Fitting a nanobody to a YmaF family protein

A surface that mixes charged side chains, exposed backbone and hydrophobic patches poses a chemical problem. Each polar group a binder buries gives up water and needs a new partner, while the nonpolar patches call for a close fit. The target here, a YmaF family protein from Bacillota (possibly one domain of it), presents such a surface across strands and loops.

Target sequence: MEEIIMGKKYCEEKCQNPYYHVHSYAIYTQVDDCHRHIIRGVTSPAPDTPGHKHDFEGTTSCNEGHTHCYHGCTEKPKYMCNGHIHDFCGKTSCDEGHKHRYQGTTDRDRRSFCR

Starting nanobody: QVQLVESGGGLVQAGGSLRLSCAASGSISGFNYMGWYRQAPGKQRELVAAISSRGNTVYADSVKGRFTLSRDNAKNTVYLQMNSLKPEDTAVYYCNVASIENYWGQGTQVTVSS

Predicted structure:
Amino acid sequence: MEEIIMGKKYCEEKCQNPYYHVHSYAIYTQVDDCHRHIIRGVTSPAPDTPGHKHDFEGTTSCNEGHTHCYHGCTEKPKYMCNGHIHDFCGKTSCDEGHKHRYQGTTDRDRRSFCR
Amino acid sequence: QVQLVESGGGLVQAGGSLRLSCAASGSISGFNYMGWYRQAPGKQRELVAAISSRGNTVYADSVKGRFTLSRDNAKNTVYLQMNSLKPEDTAVYYCNVASIENYWGQGTQVTVSS
């Protein structure tokens, strides 16, 4: 609960370099209640400025007859020689009496001008 | 397989308005963003506006207050209302669908004369 409000504010840094991009991600949640779900999607667009972050949200795969919602804000970028990635983590909504924790890393930034 | 069909570009006087639309055909699975990027000659393609399948919007600072992006999920269509157009808005405007997969339209020219 707490991180959600702060994450929204922290994800809107002032931008001096407006190159916007997104990241895809695909990870498993941790096992809880003897099953897990897939968290798969795309982040919000964000400018490639120092310390930028992305919002993410979605609905997990349907496993054991149910889904969970998730949302959050990524960590700051981790740069490599040909792009960057972001770590992210959180907990899903409580559905069917349980939540799932998740932790993962996005794919490398997806260029907006790539053919 | 997703195909994007753009329409609504053209030539307009500064201060005028245009409305772009982009219809996606085919299946778009899961959470996604639809929206518009633009590219002026000699510049990199830049975000104009994007709207998620749940209605959350992102606008470039240069268009806030002038452009409005809306989305009709039943038709898989987004609309970009462009008001108070400036010569600086002249560019090819590309529709984009960002999901696990990334899809681009062919682009539509918007030219704003002074």
């Amino acid at each position: 609960m707490e991180e959600i409000i702060m994450g929204k504010k922290y994800c809107e840094e002032k931008c001096q370099n407006p190159y916007y991009h997104v990241h895809s991600y695909a990870i498993y949640t941790q096992v809880d209640d003897c099953h897990r779900h897939i968290i798969r999607g795309v982040t919000s667009p964000a400018p490639d400025t120092p310390g930028h972050k992305h919002d993410f949200e979605g609905t997990t795969s349907c496993n054991e007859g149910h889904t969970h919602c998730y949302h959050g804000c990524t960590e700051k970028p981790k740069y490599m020689c040909n792009g960057h990635i972001h770590d992210f983590c959180g907990k899903t909504s409580c559905d069917e009496g349980h939540k799932h924790r998740y932790q993962g890393t996005t794919d490398r930034d997806r260029r907006s001008f790539c053919r | 397989q997703v195909q994007l069909v753009e329409s609504g570009g053209g030539l307009v006087q500064a201060g005028g308005s245009l409305r772009l639309s982009c219809a996606a055909s085919g299946s778009i699975s899961g959470f996604n963003y639809m929206g518009w990027y633009r590219q002026a000659p000699g510049k990199q393609r830049e975000l104009v506006a994007a709207i998620s399948s749940r209605g959350n919007t992102v606008y470039a600072d240069s268009v806030k207050g002038r452009f409005t992006l809306s989305r009709d999920n039943a038709k898989n269509t987004v609309y970009l209302q462009m008001n108070s157009l400036k010569p600086e808005d002249t560019a090819v405007y590309y529709c984009n669908v960002a999901s696990i997969e990334n899809y681009w339209g062919q682009g539509t020219q918007v030219t704003v004369s002074s």

All structures and binding outcomes below are computed, and none has been measured in an experiment. Numbering runs sequentially along each chain, without an antibody numbering scheme.

Initially, the nanobody's CDR1 and CDR2 loops meet target Glu57, CDR3 lies against target Arg40, Gly41 and Arg110, and the framework touches target Tyr20, Ser112 and Phe113. Each candidate alters the working design, the best so far, and is compared with it. Substitutions are always in the binder.

1. Q: What do R54P and N56R in CDR2 do together with I100A in CDR3? A: They bring a large predicted loss. Pro54 gives up arginine's salt bridge to target Glu57 and hydrogen bond to Thr59, although Arg56 forms its own bridge to Glu57. The small Ala100 still touches target Arg40 but loses Gly41 and a backbone hydrogen bond to Arg110. The pose shifts, so relocating the charge apparently cannot preserve the fit.

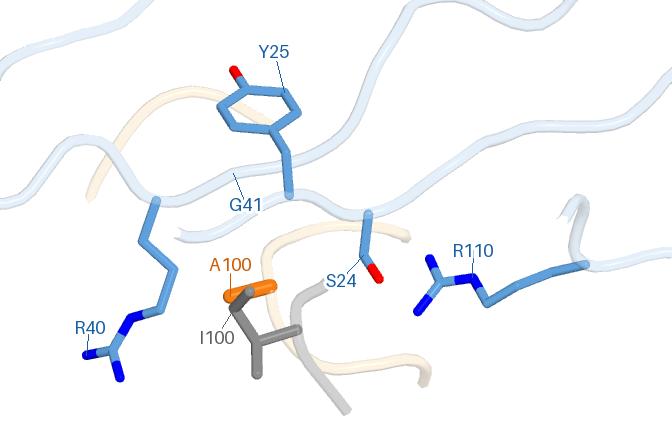
I100A near target Arg40, Gly41 and Arg110, with the old side chain gray, the new one orange and the target blue. The close-ups each come from a single predicted structure, whose polar contacts are dashed; the text goes by what most predictions agree on, which may be fewer bonds.

2. Q: How does the binder fare with F31W and N32R in CDR1, plus N102D in CDR3? A: It is less likely to bind, by the model. Arg32, replacing a barely engaged asparagine, hydrogen-bonds to the backbone of target Arg40 and Glu57, and Asp102 pairs with target Arg110. Trp31, however, loses phenylalanine's packing on Glu57. With so much gained, the contacts do not readily explain the result.

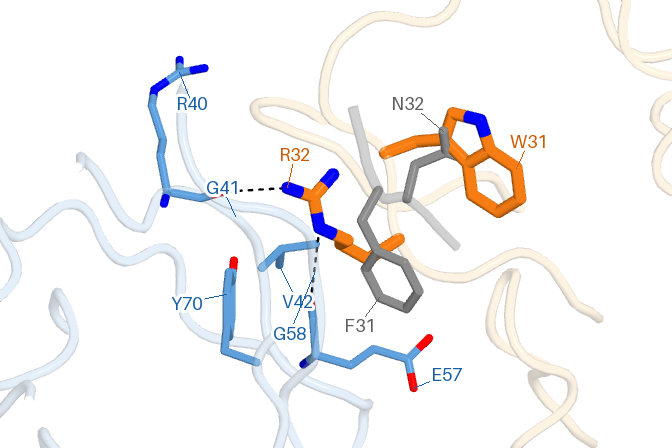
N32R and F31W beside target Arg40, Gly41, Val42 and Glu57.

3. Q: What about N32S in CDR1 with A98R and S99R in CDR3? A: This candidate is expected to enhance affinity and becomes the working design. Where alanine hardly reached the target, Arg98 packs on Val42 and hydrogen-bonds to the backbone of Ser112, Cys114 and Arg115. Arginine's long reach and hydrogen-bond donors plausibly outweigh repulsion from nearby target Arg110, though no substitution is tested alone. Ser32 and Arg99 only brush the target, and position 99 loses its backbone bond to Arg110. The pose shifts, bringing framework Tyr37 onto target Phe113 and breaking binder Arg54's salt bridge to Glu57.

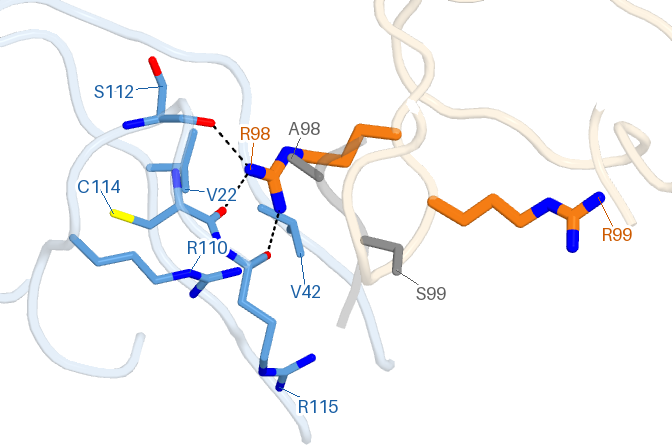
A98R and S99R with target Val42, Arg110, Ser112, Cys114 and Arg115.

4. Q: What follows from I28S and S32G in CDR1, with N102E in CDR3? A: The predicted loss is large. In the working design, Asn102 hydrogen-bonds to the backbone of target Ser112, Phe113 and Cys114, whereas Glu102 finds no stable partner. The pose moves, and framework Tyr37 and Gln44 leave target Phe113. Positions 28 and 32 have little or no contact either way, making position 102 the likeliest cause.

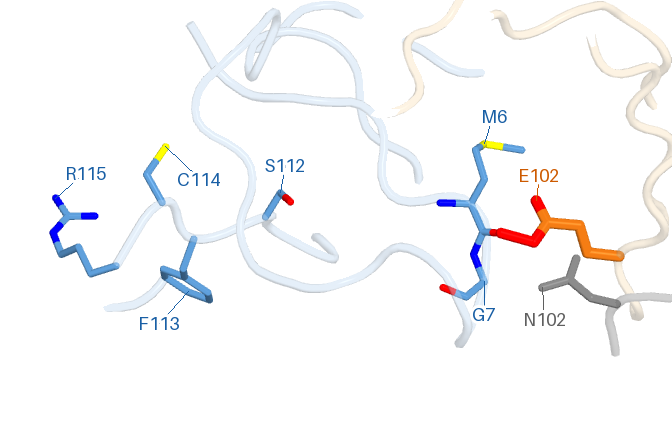
N102E near target Ser112, Phe113, Cys114 and Arg115.

5. Q: And if S32G accompanies I100L and N102D? A: The combination is expected to reduce affinity. Gly32, like serine, only grazes target Glu57. Leu100, branched differently from isoleucine, keeps target Arg40 but loses Gly41. Asp102 rests on target Ser112 without asparagine's backbone bonds, possibly because a carboxylate cannot donate hydrogen bonds as an amide does.

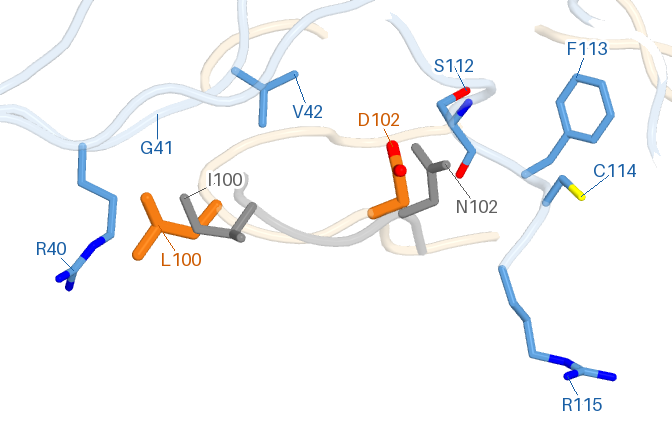
I100L and N102D with target Arg40, Gly41 and Ser112 through Arg115.

6. Q: What happens with A50Y in CDR2 and R98W and I100Q in CDR3? A: Binding becomes far less likely, by the model, and no reliable pose emerges. Tyrosine may crowd target Pro45, where Ala50 packs. Tryptophan probably cannot reproduce Arg98's backbone bonds, and glutamine puts a polar group where Ile100 lies on target Arg40 and Gly41. Without a pose, these remain guesses.

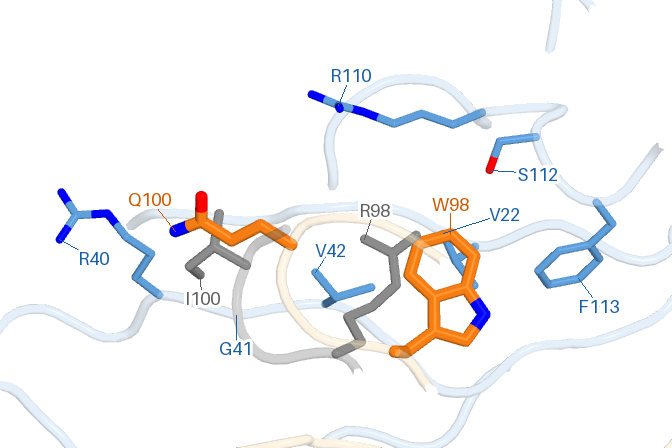
R98W and I100Q near target Arg40, Val42, Arg110 and Ser112.

7. Q: How do S52V and R54K play out in CDR2? A: They give a large predicted loss, with the binder's placement uncertain. Valine lacks the hydroxyl that Ser52 offers target Glu57. Lysine keeps the charge of Arg54 but not its flat, branched tip, which may matter for packing on target Glu57 and His71 and hydrogen-bonding to the latter.

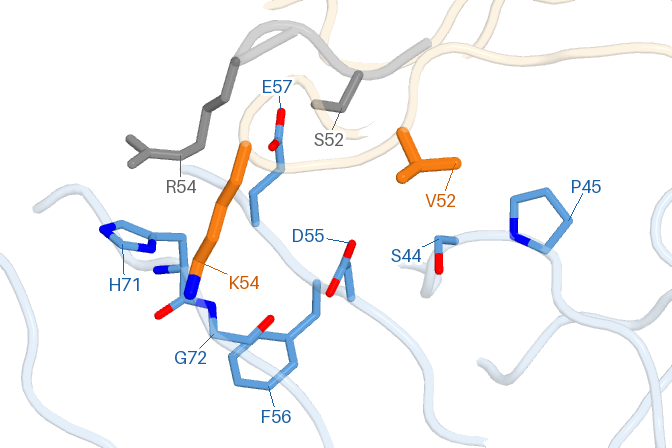
R54K and S52V overlaid on the earlier pose, near target Asp55, Glu57 and His71.

8. Q: What does pairing R98N with N102D do to CDR3? A: The model rates this candidate less likely to bind. Asn98 still packs on target Val42, and Asp102 gains a salt bridge to target Arg110, but both positions lose their bonds to the target backbone. The charges look better matched, which suggests that those hydrogen bonds matter more here than charge pairing.

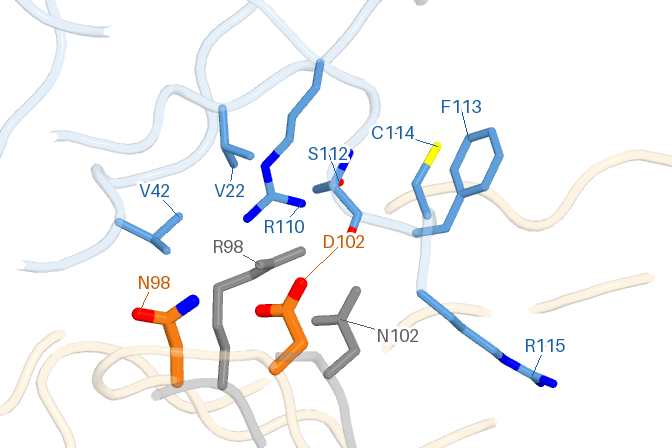
R98N and N102D among target Val42, Arg110, Ser112 and Cys114.

9. Q: What comes of F31E in CDR1 with S52A and Y59D in CDR2? A: The result is a predicted loss. Glu31 packs on target Gly58, where phenylalanine only skimmed Glu57, and Asp59 keeps the backbone bond to target Tyr20. Ala52 loses serine's hydrogen bond to Glu57, though binder Arg54 regains its salt bridge there. The missing hydroxyl or the added acid near Glu57 could be responsible.

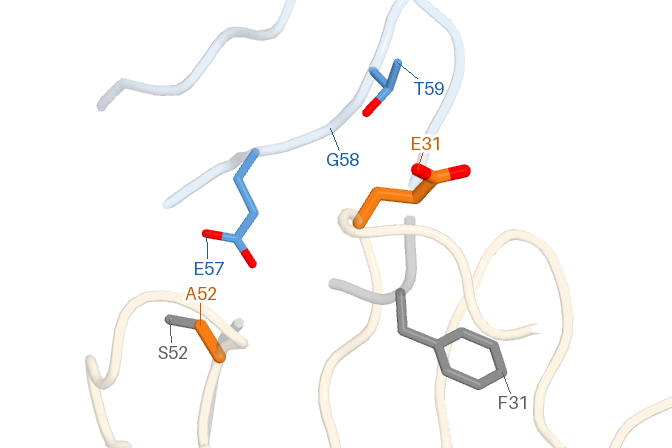
F31E and S52A near target Glu57, Gly58 and Thr59, with the old binder overlaid on the new pose.

10. Q: What is the effect of two aromatics, N56Y in CDR2 and E101F in CDR3? A: Affinity is expected to fall sharply, and the model cannot settle on a pose. Phenylalanine cannot replace Glu101's salt bridge to target Arg115. Tyrosine adds bulk where Asn56 lightly touches target Asp55, so either change could contribute.

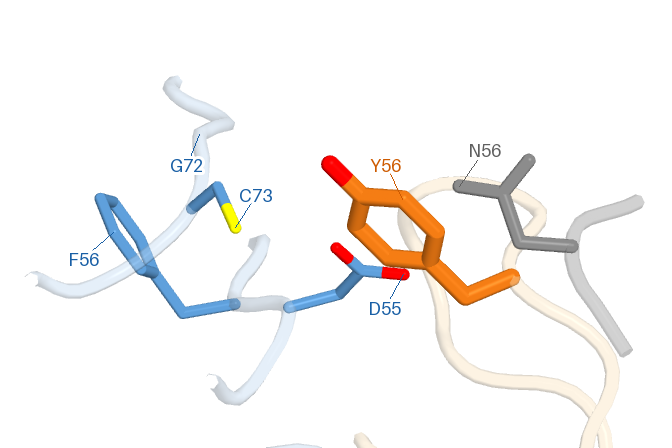
N56Y overlaid on the earlier pose, beside target Asp55 and Phe56.

11. Q: How about Y33H in CDR1 with I100F in CDR3? A: This candidate is much less likely to bind, by the model, and has no dependable pose. Tyr33 packs on target Thr43 and Ser44 and hydrogen-bonds to the backbone of Ser44 and Asp55. Histidine's smaller, more polar ring may cover that patch poorly, while phenylalanine may be the wrong shape for Ile100's place on target Arg40 and Gly41.

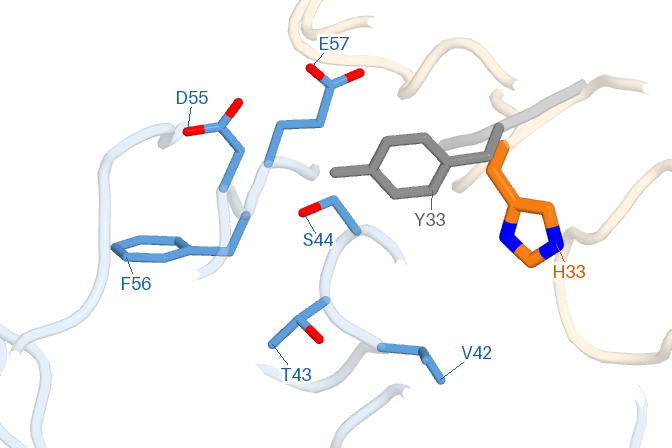
Y33H overlaid on the earlier pose, near target Thr43, Ser44 and Asp55.

12. Q: Where do Y33F in CDR1 and R99K in CDR3 lead? A: They yield a predicted gain, and both enter the working design. Phe33 retains the packing on target Thr43 and Ser44 without tyrosine's hydrogen bonds, suggesting that the ring is the useful part. Lys99, like arginine, makes only glancing contact near target Val42. Binder Ser32 now packs on target Glu57 and binder Asn56 bonds to Asp55, while Ser52 loses its bond to Glu57. The benefit may lie in this resettling and cannot be assigned to either substitution alone.

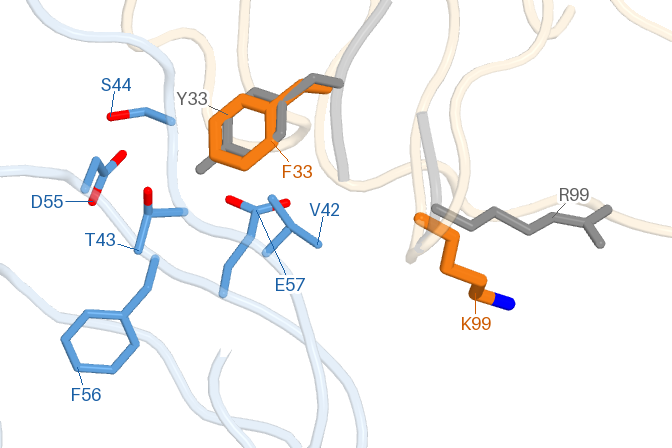
Y33F and R99K with target Val42, Thr43, Ser44 and Asp55.

13. Q: What do the smaller residues of S52G and E101A bring? A: A large loss is predicted. Ala101 drops the salt bridge to target Arg115, and its CDR3 neighbors Arg98 and Asn102 lose bonds to the target backbone, so the bridge may steady that network. Position 52 has only faint contact before and after, though glycine could loosen CDR2.

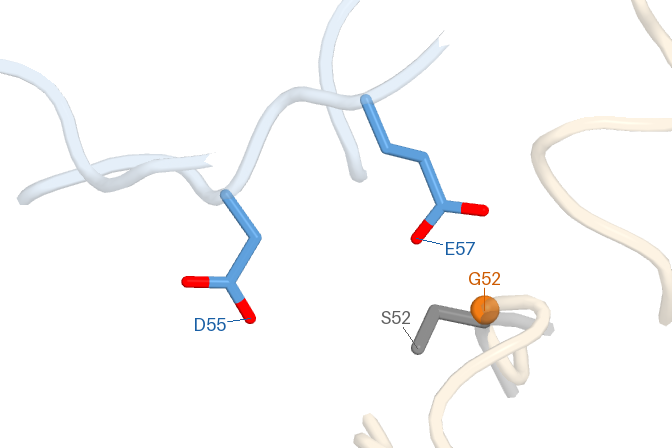
S52G beside target Asp55 and Glu57.

14. Q: What happens when T57V in CDR2 joins N102D? A: Affinity is expected to drop substantially. Binder position 57 makes no lasting contact as either residue. Asp102 again exchanges backbone hydrogen bonds for a salt bridge to target Arg110, and framework Tyr37 and Gln44 lose target Phe113. This points toward Asn102 helping to hold that target loop against the framework, though an indirect effect of Val57 remains possible.

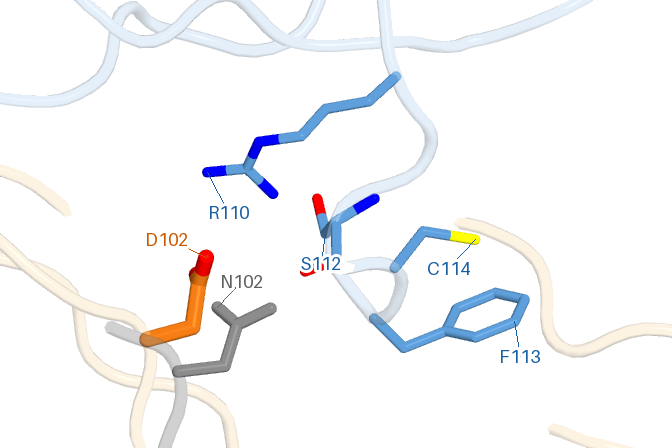
N102D with target Arg110, Ser112, Phe113 and Cys114.

15. Q: How does CDR2 respond to S52H and Y59I? A: The model finds binding far less likely and offers no trustworthy pose. Histidine may be too large for Ser52's spot beside target Asp55 and Glu57. Tyr59 bonds to target Tyr20 through its backbone, which isoleucine shares, so any cost there is harder to explain.

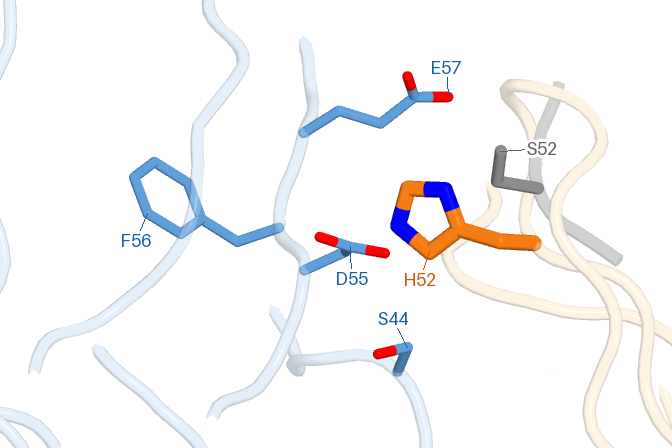
S52H near target Ser44, Asp55 and Glu57.

16. Q: What about replacing two serines with S32N and S52D? A: The predicted loss is steep, and the pose is unresolved. Ser32 packs on target Glu57 and bonds to its backbone, a fit the longer asparagine may disturb. Asp52 would put negative charge beside target Asp55 and Glu57, inviting repulsion.

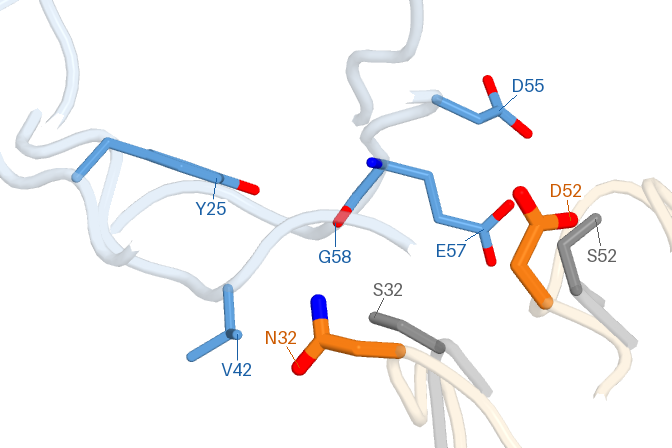
S32N and S52D overlaid on the earlier pose, near target Val42, Asp55 and Glu57.

17. Q: What results from S53G and N56F in CDR2, with I100Y in CDR3? A: Together they are expected to reduce affinity greatly. Gly53 keeps the backbone bond to target Glu57 but loses the side-chain one. Phe56 trades a hydrogen bond to target Asp55 for packing on it and Ser44, while Tyr100 touches target Arg40 and Gly41 as isoleucine did. Binder Ser32 also leaves Glu57. Despite new contacts elsewhere, the acidic patch may be left with poorer polar partners.

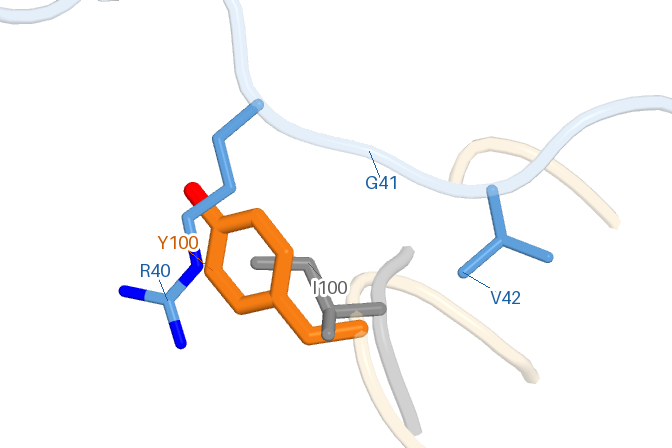
I100Y against target Arg40, Gly41 and Val42.

18. Q: How do S53H in CDR2 and E101V in CDR3 fare? A: Binding is far less likely, by the model, with no convincing pose. Histidine may not fit where Ser53 hydrogen-bonds to target Glu57, and valine removes Glu101's salt bridge to target Arg115.

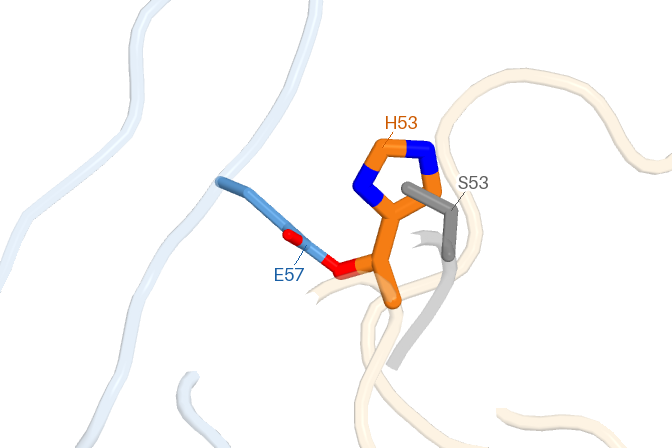
S53H beside target Glu57.

The best design is candidate 12, carrying N32S, Y33F, A98R and S99K relative to the start. It has a confidently modelled interface and a large predicted gain over the starting nanobody.

Final sequence: QVQLVESGGGLVQAGGSLRLSCAASGSISGFSFMGWYRQAPGKQRELVAAISSRGNTVYADSVKGRFTLSRDNAKNTVYLQMNSLKPEDTAVYYCNVRKIENYWGQGTQVTVSS

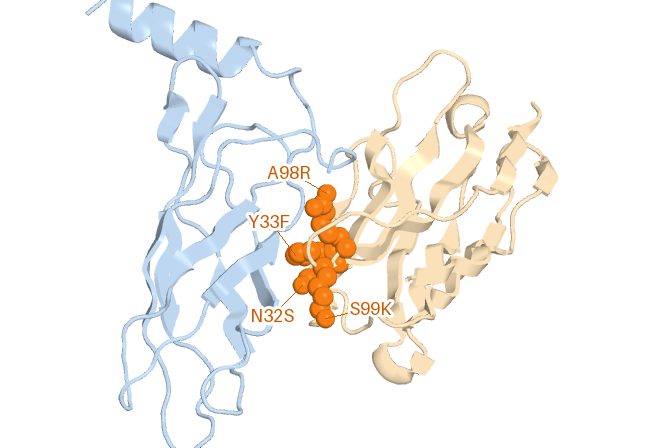
The final complex, with the target pale blue, the binder pale orange and the side chains that differ from the start as orange spheres.

What does this target want from a binder? Because substitutions come in groups, each preference is an inference. Along the target loop from Ser112 to Arg115, the predictions favor hydrogen-bond donors, binder Arg98 and Asn102, with acidic Glu101 facing Arg115. Framework Tyr37, Gln44 and Trp104 pack on target Phe113.

On the strands, they favor binder Ile100 over target Arg40 and Gly41, and a phenylalanine at 33 against neighboring Thr43 and Ser44. Around target Asp55 and Glu57, they favor small polar binder residues (Ser32, Ser52, Ser53 and Asn56), with Arg54 supplying salt bridges.

The predictions argue against an acid at binder position 102, even one that pairs with target Arg110, and against removing the acid at 101, reshaping Ile100 or crowding CDR2 with rings.